An arginine on a strand of the target, with a glutamate two positions further along, marks the site examined here. The target is an anti-sigma regulatory factor (Ser/Thr protein kinase) from Nocardiopsaceae, possibly one domain of it, and the binder is an antibody Fv. All structures and binding outcomes below are computational predictions, not experimental measurements.

Target sequence: MPAAPSPSAFSPVRWEPRIYPGSLDQASRVRTDVRRDLAAFPDSVAADVALAASELFANAVEYTASSGENGEAVRALRLSAPDRLRLEVTDGGFTEARPAIPALTGTDWFTAERHRGLLMVSAIALDWGYFPVYEHPSLNLGLVVWAEFGLDPAQVPSGLDRFIHTR

Starting design: VH: EVQLVESGGGLVQPGRSLRLSCTTSGFEFSLYYMSWFRQAPGKGLEWVGFIRTKKRGGTAEYAAFVKGRFTISRDDSRSIAYLQMTSLKPEDTAVYYCSRINPYYYPLPYWGQGTLVTVSS VL: DILMTQTPLSLSVTPGQPASISCKSSQSIVDYDGFPLLYWYLQKPGQSPQLLIYEASNLASGVPERFSGSGSGTDFTLKIRRVEAEDVGVYYCMQDSGGRYTFGQGTKVEIK

Predicted complex (target, then binder):
Amino acid sequence: MPAAPSPSAFSPVRWEPRIYPGSLDQASRVRTDVRRDLAAFPDSVAADVALAASELFANAVEYTASSGENGEAVRALRLSAPDRLRLEVTDGGFTEARPAIPALTGTDWFTAERHRGLLMVSAIALDWGYFPVYEHPSLNLGLVVWAEFGLDPAQVPSGLDRFIHTR
Amino acid sequence: EVQLVESGGGLVQPGRSLRLSCTTSGFEFSLYYMSWFRQAPGKGLEWVGFIRTKKRGGTAEYAAFVKGRFTISRDDSRSIAYLQMTSLKPEDTAVYYCSRINPYYYPLPYWGQGTLVTVSS
Amino acid sequence: DILMTQTPLSLSVTPGQPASISCKSSQSIVDYDGFPLLYWYLQKPGQSPQLLIYEASNLASGVPERFSGSGSGTDFTLKIRRVEAEDVGVYYCMQDSGGRYTFGQGTKVEIK
């Protein structure tokens, strides 16, 4: 489980989770939507989060149950601390596969291509991890892969609502 | 913009049937659950039931008072949710609302304007 | 099923004075982060319900800062610091369990 937010005065900002059909042709839309959602944030942070989101999305589609008929993947964003943006991508459920960063050498890259998105995310995020999510004990909603990105609190847009609905 | 429009209400005699429609636009309907609520005149809000997406089995759940008399269905190709009501009773008189449910975060910020069903002899 | 009990059921308030509404649930329900799945709605006369507060204490988009929510477990409170004429209506708490929603009875707020 990710660490709970501090009980101090900070209230997280949350964007409504965006749900995408589980096909690779959605990856550019995932990136564009992150750029839209973070348009008022520093461009370098928005670019990093957009890249990570599209990579985690593509990984969910290619290597989990998200790509099947009626498949989906979900992207969530939150400002979890004054200096932290948190990205979450949920793979749409029903898989026990776990993300990992392989120890890659030489020809191993030919067989590990499916893990390259996580390697990229680990290089640009402050931290990453994963956990399962359930709607009910009997209905698995998926495996969440999360990444956190640092930012200067002074560069956070003023006047953000605590919950930001999708347009 | 997200829009939800309920229709199909009207005056109906006890024991009869009526189908309500929730016509939606501004979002990918097939990715969202759909829920029905009602409010009898001068009374509080009451949940009626919801229907899951096709991915989640397309199944519906209902409040206890429904007792098999109502059926929620969806037509993803037309972006419409339905509430089929049968064996109507005077206590079913209410304004009926639909709302969409994000399966991954359940606040209900989007509600339709409602459609009035009056069950009276 | 969950039972939600609001008190008071009716409240008459002098403009500019505070108001407080209590909501008790028969069951504590939290999301995977541990936040309460407890929401507050306002239904103004002749309108559809509008979301005011989610997760017990977070203001929804566009809701004035005079509104606040608090509580945990089974006991929750909505407060309006300075009631205005536009705040008239019926306030509902609601709890969610996997798409099954339960509302409190509602609290009608009127201006004296």
């Amino acid at each position: 489980m990710p660490a709970a937010p501090s009980p101090s005065a900070f209230s997280p900002v949350r964007w409504e989770p965006r749900i995408y059909p589980g096909s690779l042709d959605q990856a550019s839309r995932v990136r564009t939507d992150v750029r839209r959602d973070l348009a008022a944030f520093p461009d370098s942070v928005a670019a990093d989060v957009a890249l990570a989101a599209s990579e985690l999305f593509a990984n969910a589609v290619e290597y989990t149950a998200s790509s099947g008929e009626n498949g989906e993947a979900v992207r969530a964003l939150r400002l979890s601390a004054p200096d932290r943006l948190r990205l979450e991508v949920t793979d749409g459920g029903f898989t026990e596969a776990r993300p990992a960063i392989p120890a890659l050498t030489g020809t191993d890259w030919f067989t590990a291509e499916r893990h390259r998105g996580l390697l990229m995310v680990s290089a640009i995020a402050l931290d990453w991890g994963y956990f399962p999510v359930y709607e009910h004990p009997s209905l698995n909603l998926g495996l969440v892969v999360w990444a956190e990105f640092g930012l200067d609190p002074a560069q956070v847009p003023s006047g953000l609502d605590r919950f930001i609905h999708t347009r | 913009e997200v829009q939800l429009v309920e229709s199909g209400g009207g005056l109906v005699q006890p024991g009869r049937s009526l189908r309500l429609s929730c016509t939606t636009s501004g979002f990918e309907f097939s990715l969202y659950y759909m829920s029905w609520f009602r409010q009898a005149p001068g009374k509080g809000l009451e949940w009626v039931g919801f229907i899951r997406t096709k991915k989640r089995g397309g199944t519906a759940e209902y409040a206890a008072f429904v007792k098999g008399r109502f059926t929620i269905s969806r037509d993803d190709s037309r972006s419409i949710a339905y509430l089929q009501m049968t064996s109507l009773k005077p206590e079913d008189t209410a304004v009926y609302y639909c709302s969409r449910i994000n399966p991954y975060y359940y606040p209900l910020p989007y509600w339709g304007q409602g459609t009035l069903v009056t069950v009276s002899s | 099923d969950i039972l939600m009990t609001q008190t008071p059921l009716s409240l008459s308030v002098t403009p500019g004075q505070p108001a407080s509404i209590s909501c008790k649930s028969s069951q504590s329900i939290v999301d995977y982060d541990g936040f309460p799945l407890l929401y507050w709605y306002l239904q103004k006369p002749g309108q559809s319900p509008q979301l005011l507060i989610y997760e017990a204490s977070n203001l929804a988009s566009g809701v004035p800062e005079r509104f606040s929510g608090s509580g945990s477990g089974t006991d929750f409170t909505l407060k309006i610091r300075r009631v205005e004429a536009e705040d008239v209506g019926v306030y509902y708490c609601m709890q969610d369990s996997g798409g099954r929603y339960t509302f409190g009875q509602g609290t009608k707020v009127e201006i004296k």

The prefixes H: and L: mark the binder's heavy and light chains, and unprefixed residues belong to the target. Numbering runs sequentially along each chain, without an antibody numbering scheme.

## Trial 1: H:55 and L:32

With K to N at position H:55 and Y to K at position L:32, the design ranks about level with the start, which remains the running best. In CDR-H2, H:K55 lies against N70 and E72 and hydrogen-bonds to the G92 backbone, whereas the shorter asparagine only grazes that region. In CDR-L1, lysine loses the tyrosine's hydrogen bond to E88 and its contacts with F131 and V133. The contacts do not explain why these losses are tolerated.

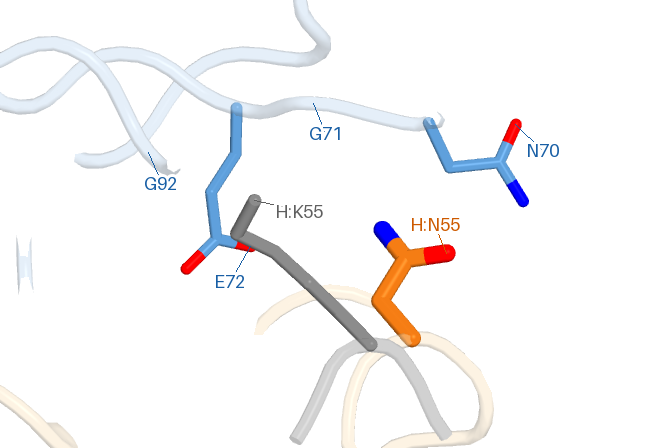
K to N at position H:55 near N70, G71, E72 and G92, with the old side chain gray, the new one orange and target residues blue. Dashes in these pictures mark polar contacts in a single prediction; the discussion ignores those that don't recur across predictions.

## Trial 2: H:109 and L:33

P to L at position H:109, together with D to Q at position L:33, ranks far better and becomes the running best. The CDR-H3 proline touches only H165, while leucine also reaches F163, plausibly burying more nonpolar surface. In CDR-L1, a salt bridge with R78 gives way to a glutamine hydrogen bond with E88, an acid that should suit a neutral neighbor better than an aspartate. L:E65 also gains a salt bridge with R162. Neither substitution can be credited alone.

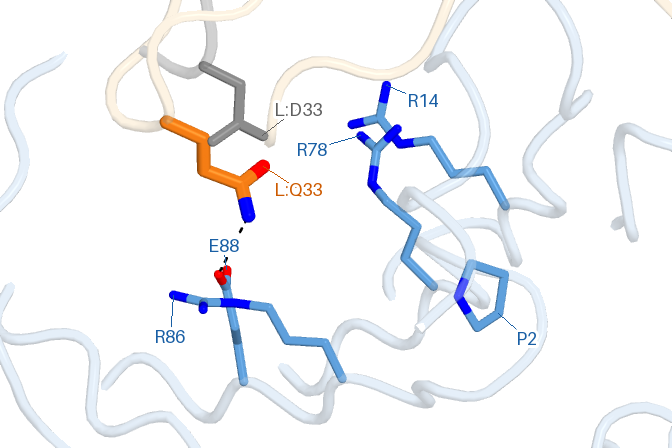
D to Q at position L:33, shown with R14, R78, R86 and E88.

## Trial 3: H:52 and H:104

R to F at position H:52 combined with Y to T at position H:104 is strongly disfavored by the calculation. In CDR-H3, H:Y104 rests against P17, I19, V74 and L141 and hydrogen-bonds to E72; threonine retains only V74 and L141. The CDR-H2 phenylalanine touches S138, where arginine has no stable contact. The likelier cause is the loss of a ring that fills a nonpolar patch while placing its hydroxyl beside an acid.

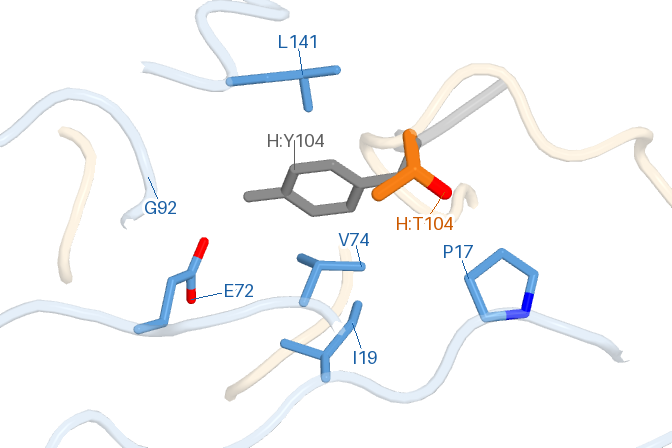
Y to T at position H:104 among P17, I19, E72, V74 and L141.

## Trial 4: H:105 and H:107

After Y to D at position H:105 and P to I at position H:107, the modelled interface improves, and this design becomes the running best. Both positions lie in CDR-H3. The tyrosine only skims R14, but aspartate forms a salt bridge with it and touches P17, although it sits near the like charge of E16. Isoleucine keeps the proline's contact with F163 and adds R14. The pair may work by offering R14 both a countercharge and a nonpolar neighbor.

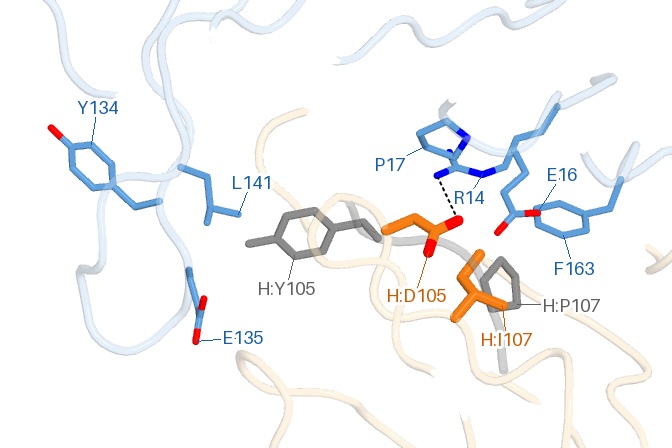
Y to D at position H:105 and P to I at position H:107, with R14, E16, P17 and F163.

## Trial 5: H:106 and L:55

Y to D at position H:106 with E to Q at position L:55 ranks worse. H:Y106 lies against E135 and hydrogen-bonds to it, while the aspartate pairs with R14 instead. In CDR-L2, neutral glutamine gives up the glutamate's salt bridges with R14 and R78. A further heavy-chain acid at R14 apparently does not compensate for these losses.

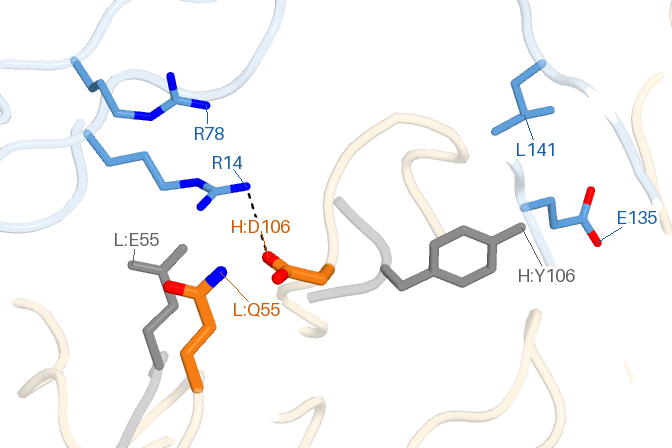
Y to D at position H:106 and E to Q at position L:55, with R14, R78 and E135.

## Trial 6: H:31 and H:55

For L to Y at position H:31 and K to R at position H:55, the predicted effect is neutral, and the running best stands. Either CDR-H1 side chain meets I19. Arginine trades the lysine's contacts at N70 and G71 for an E72 salt bridge and a hydrogen bond to the G92 backbone, while L:Q33 loses its bond to E88. Together with trial 1, this suggests that H:55 accepts varied polar residues.

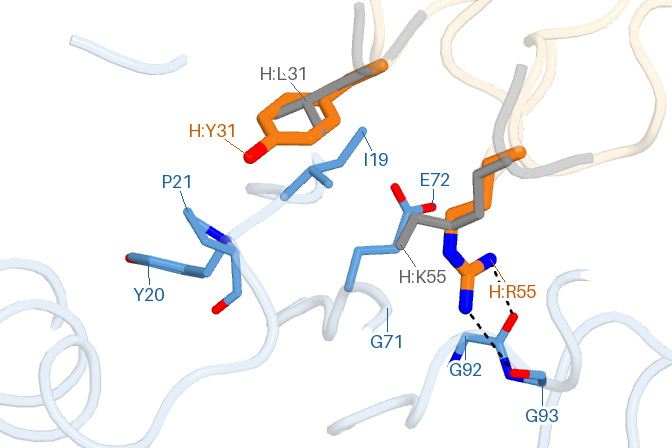
L to Y at position H:31 and K to R at position H:55, with I19, G71, E72 and G92.

## Trial 7: H:107 and L:32

When I to R at position H:107 accompanies Y to R at position L:32, the modelled interface deteriorates sharply. H:R107 still touches F163 but puts a positive charge beside R14. L:R32 contacts V133 in place of E88 and F131. Since a lysine at L:32 is tolerated in trial 1, repulsion at H:107 is the more plausible cause.

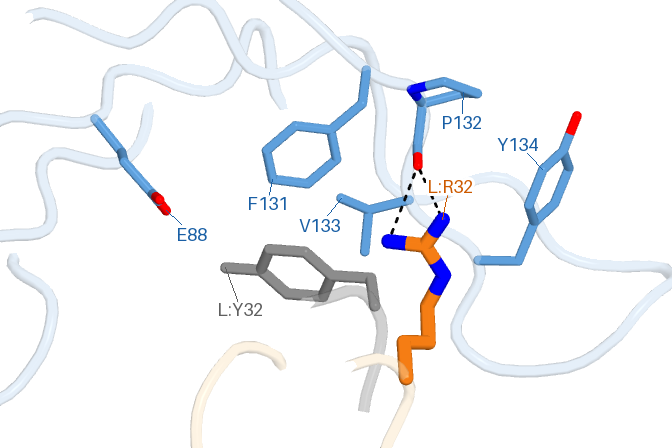
Y to R at position L:32, with E88, F131 and V133.

## Trial 8: H:107 and L:33

I to R at position H:107, now with Q to D at position L:33, ranks far worse. The arginine again crowds the charge of R14, and the aspartate loses the E88 hydrogen bond and only brushes R14. The binder shifts on the target, breaking the bond from H:Y33 to E135. Two large setbacks sharing H:R107 implicate it, although it is never tested alone.

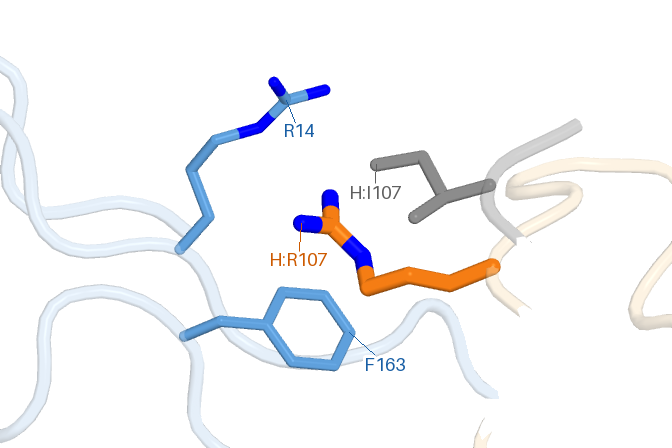
I to R at position H:107 beside R14 and F163.

## Trial 9: H:33 and H:56

The predicted effect of Y to S at position H:33 and R to Y at position H:56 is negative. In CDR-H1, the small serine loses the tyrosine's hydrogen bond to E135. In CDR-H2, H:R56 forms a salt bridge with E72 and bonds to the backbones of G92, N140 and L141, whereas tyrosine engages only N140. A single hydroxyl probably cannot replace a charged group that donates several hydrogen bonds.

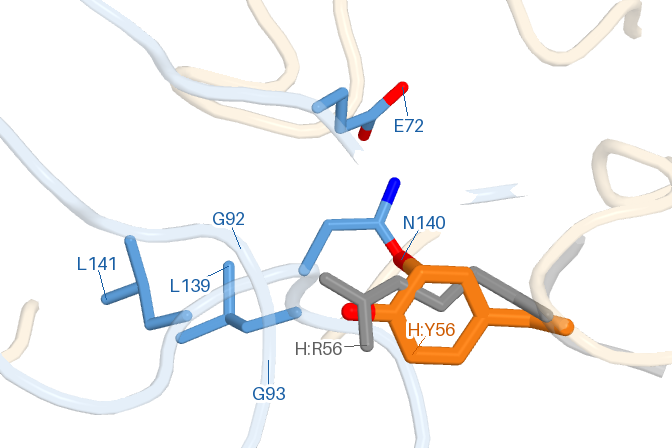
R to Y at position H:56, with E72, G92, N140 and L141.

## Trial 10: H:105 and L:59

D to T at position H:105 plus L to T at position L:59 is heavily disfavored by the calculation. The substitutions remove the acid that pairs with R14 and the CDR-L2 leucine that lies against R162. The variant cannot be placed reliably on the target, so its new contacts are unknown.

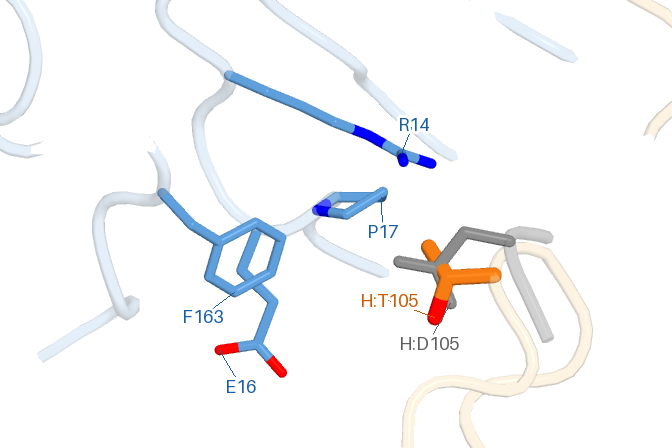
D to T at position H:105, with R14, E16, P17 and F163.

## Trial 11: H:50 and H:103

With F to T at position H:50 and P to S at position H:103, the design ranks worse. H:F50 grazes E135 and threonine makes no lasting contact, while both proline and serine at H:103 skim I19 and L141. Such faint contacts explain little. H:K55 and H:R56 lose hydrogen bonds to the target backbone, so the original residues may help hold the loops in shape.

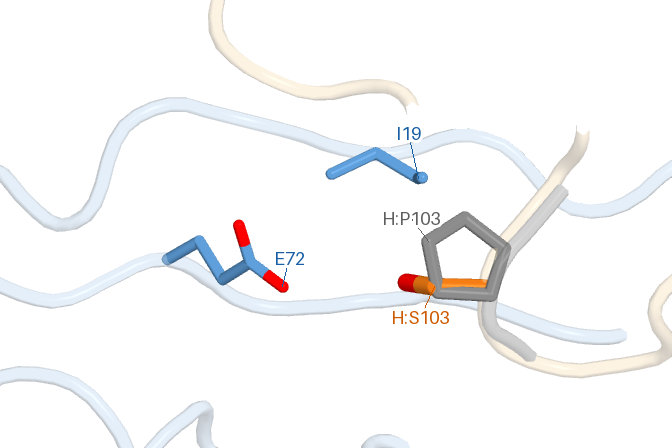
P to S at position H:103 near I19 and E72.

## Trial 12: H:56 and L:97

R to V at position H:56 with S to P at position L:97 is disfavored by the calculation. Valine touches L139 but supplies neither the E72 salt bridge nor the arginine's hydrogen bonds. At L:97 in CDR-L3, neither serine nor proline holds a contact with the target. As in trial 9, losing H:R56 is a likely cause, though proline could also alter its own loop.

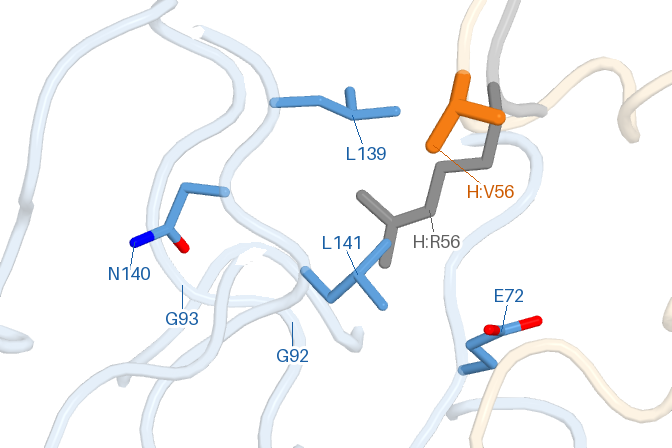
R to V at position H:56, with E72, G92, L139, N140 and L141.

## Trial 13: H:105 and L:98

D to Q at position H:105 and G to D at position L:98 have a strongly negative predicted effect. Glutamine touches P17 and F163 but loses the R14 salt bridge. In CDR-L3, glycine lies lightly against E135, and aspartate makes no persistent contact. The result is consistent with a preference for negative charge at H:105, although replacing a flexible glycine may contribute.

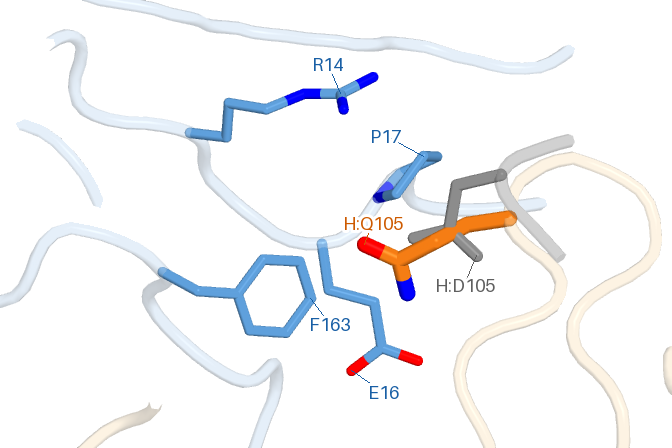
D to Q at position H:105, with R14, E16, P17 and F163.

## Trial 14: H:55 and H:105

The combination of K to R at position H:55 and D to W at position H:105 ranks worse. Arginine spreads along N70, G71, E72 and G92, hydrogen-bonding to the N70 and G92 backbones. Tryptophan covers R14 through P17 and F163, but forms no salt bridge. Because H:R55 is tolerated in trial 6, the likely lesson is that broad contact at H:105 does not make up for the missing charge.

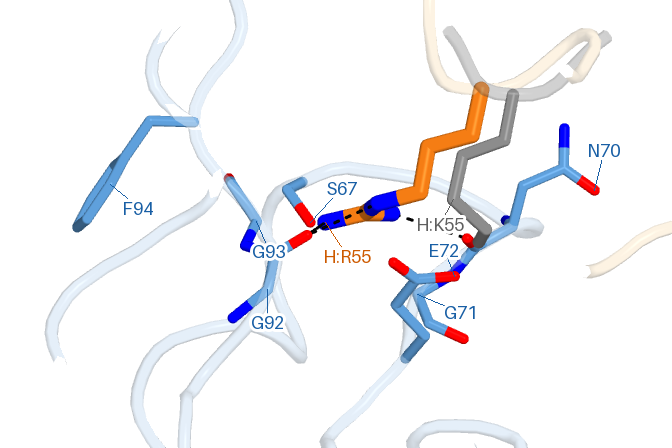
K to R at position H:55, with N70, G71, E72 and G92.

## Trial 15: L:54 and L:61

Following Y to F at position L:54 and S to L at position L:61, the modelled interface deteriorates. The framework phenylalanine keeps contact with F163 but loses R14 and the tyrosine's hydrogen bond to the R162 backbone. In CDR-L2, leucine touches D161 and H165 but cannot hydrogen-bond to D161 as serine does. Each substitution removes a hydroxyl that this target loop appears to favor.

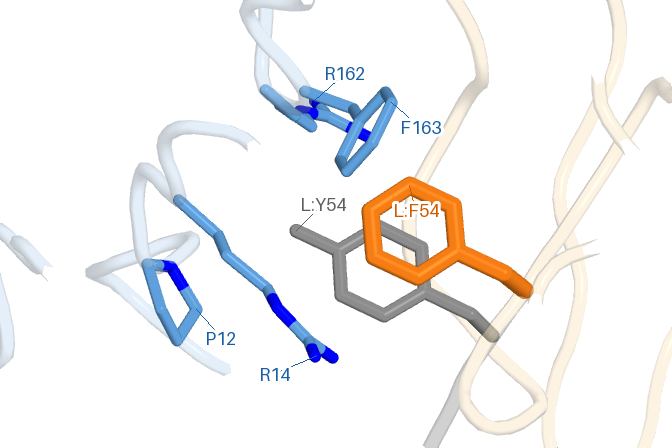
Y to F at position L:54, with P12, R14, R162 and F163.

## What the predictions favor

The best design overall is that of trial 4, which ranks far better than the start and has a confidently predicted interface. It carries H:D105, H:I107, H:L109 and L:Q33.

Final design: VH: EVQLVESGGGLVQPGRSLRLSCTTSGFEFSLYYMSWFRQAPGKGLEWVGFIRTKKRGGTAEYAAFVKGRFTISRDDSRSIAYLQMTSLKPEDTAVYYCSRINPYDYILLYWGQGTLVTVSS VL: DILMTQTPLSLSVTPGQPASISCKSSQSIVDYQGFPLLYWYLQKPGQSPQLLIYEASNLASGVPERFSGSGSGTDFTLKIRRVEAEDVGVYYCMQDSGGRYTFGQGTKVEIK

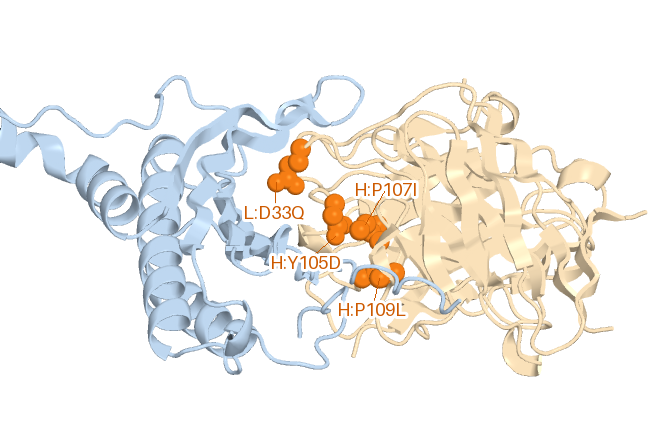
The whole final complex, with the target pale blue, the binder pale orange and side chains that differ from the start as orange spheres.

Every trial pairs two substitutions, so preferences at single positions are inferences. Around R14, the predictions favor acids at H:105 and L:55 and a nonpolar side chain at H:107. They favor leucine at H:109 against F163 and H165, and neutral glutamine at L:33 facing E88. Tyrosine at H:104 suits the patch formed by P17, I19, V74 and L141, and arginine at H:56 suits E72 and the neighboring backbone. Hydroxyl groups at H:33 and H:106 meet E135, while those at L:54 and L:61 meet R162 and D161.

H:31 and H:55 appear more permissive. The predictions argue against a positive charge at H:107, a neutral residue at H:105, a small one at H:104, and trading the hydrogen bonds of H:56 or L:61 for nonpolar contact.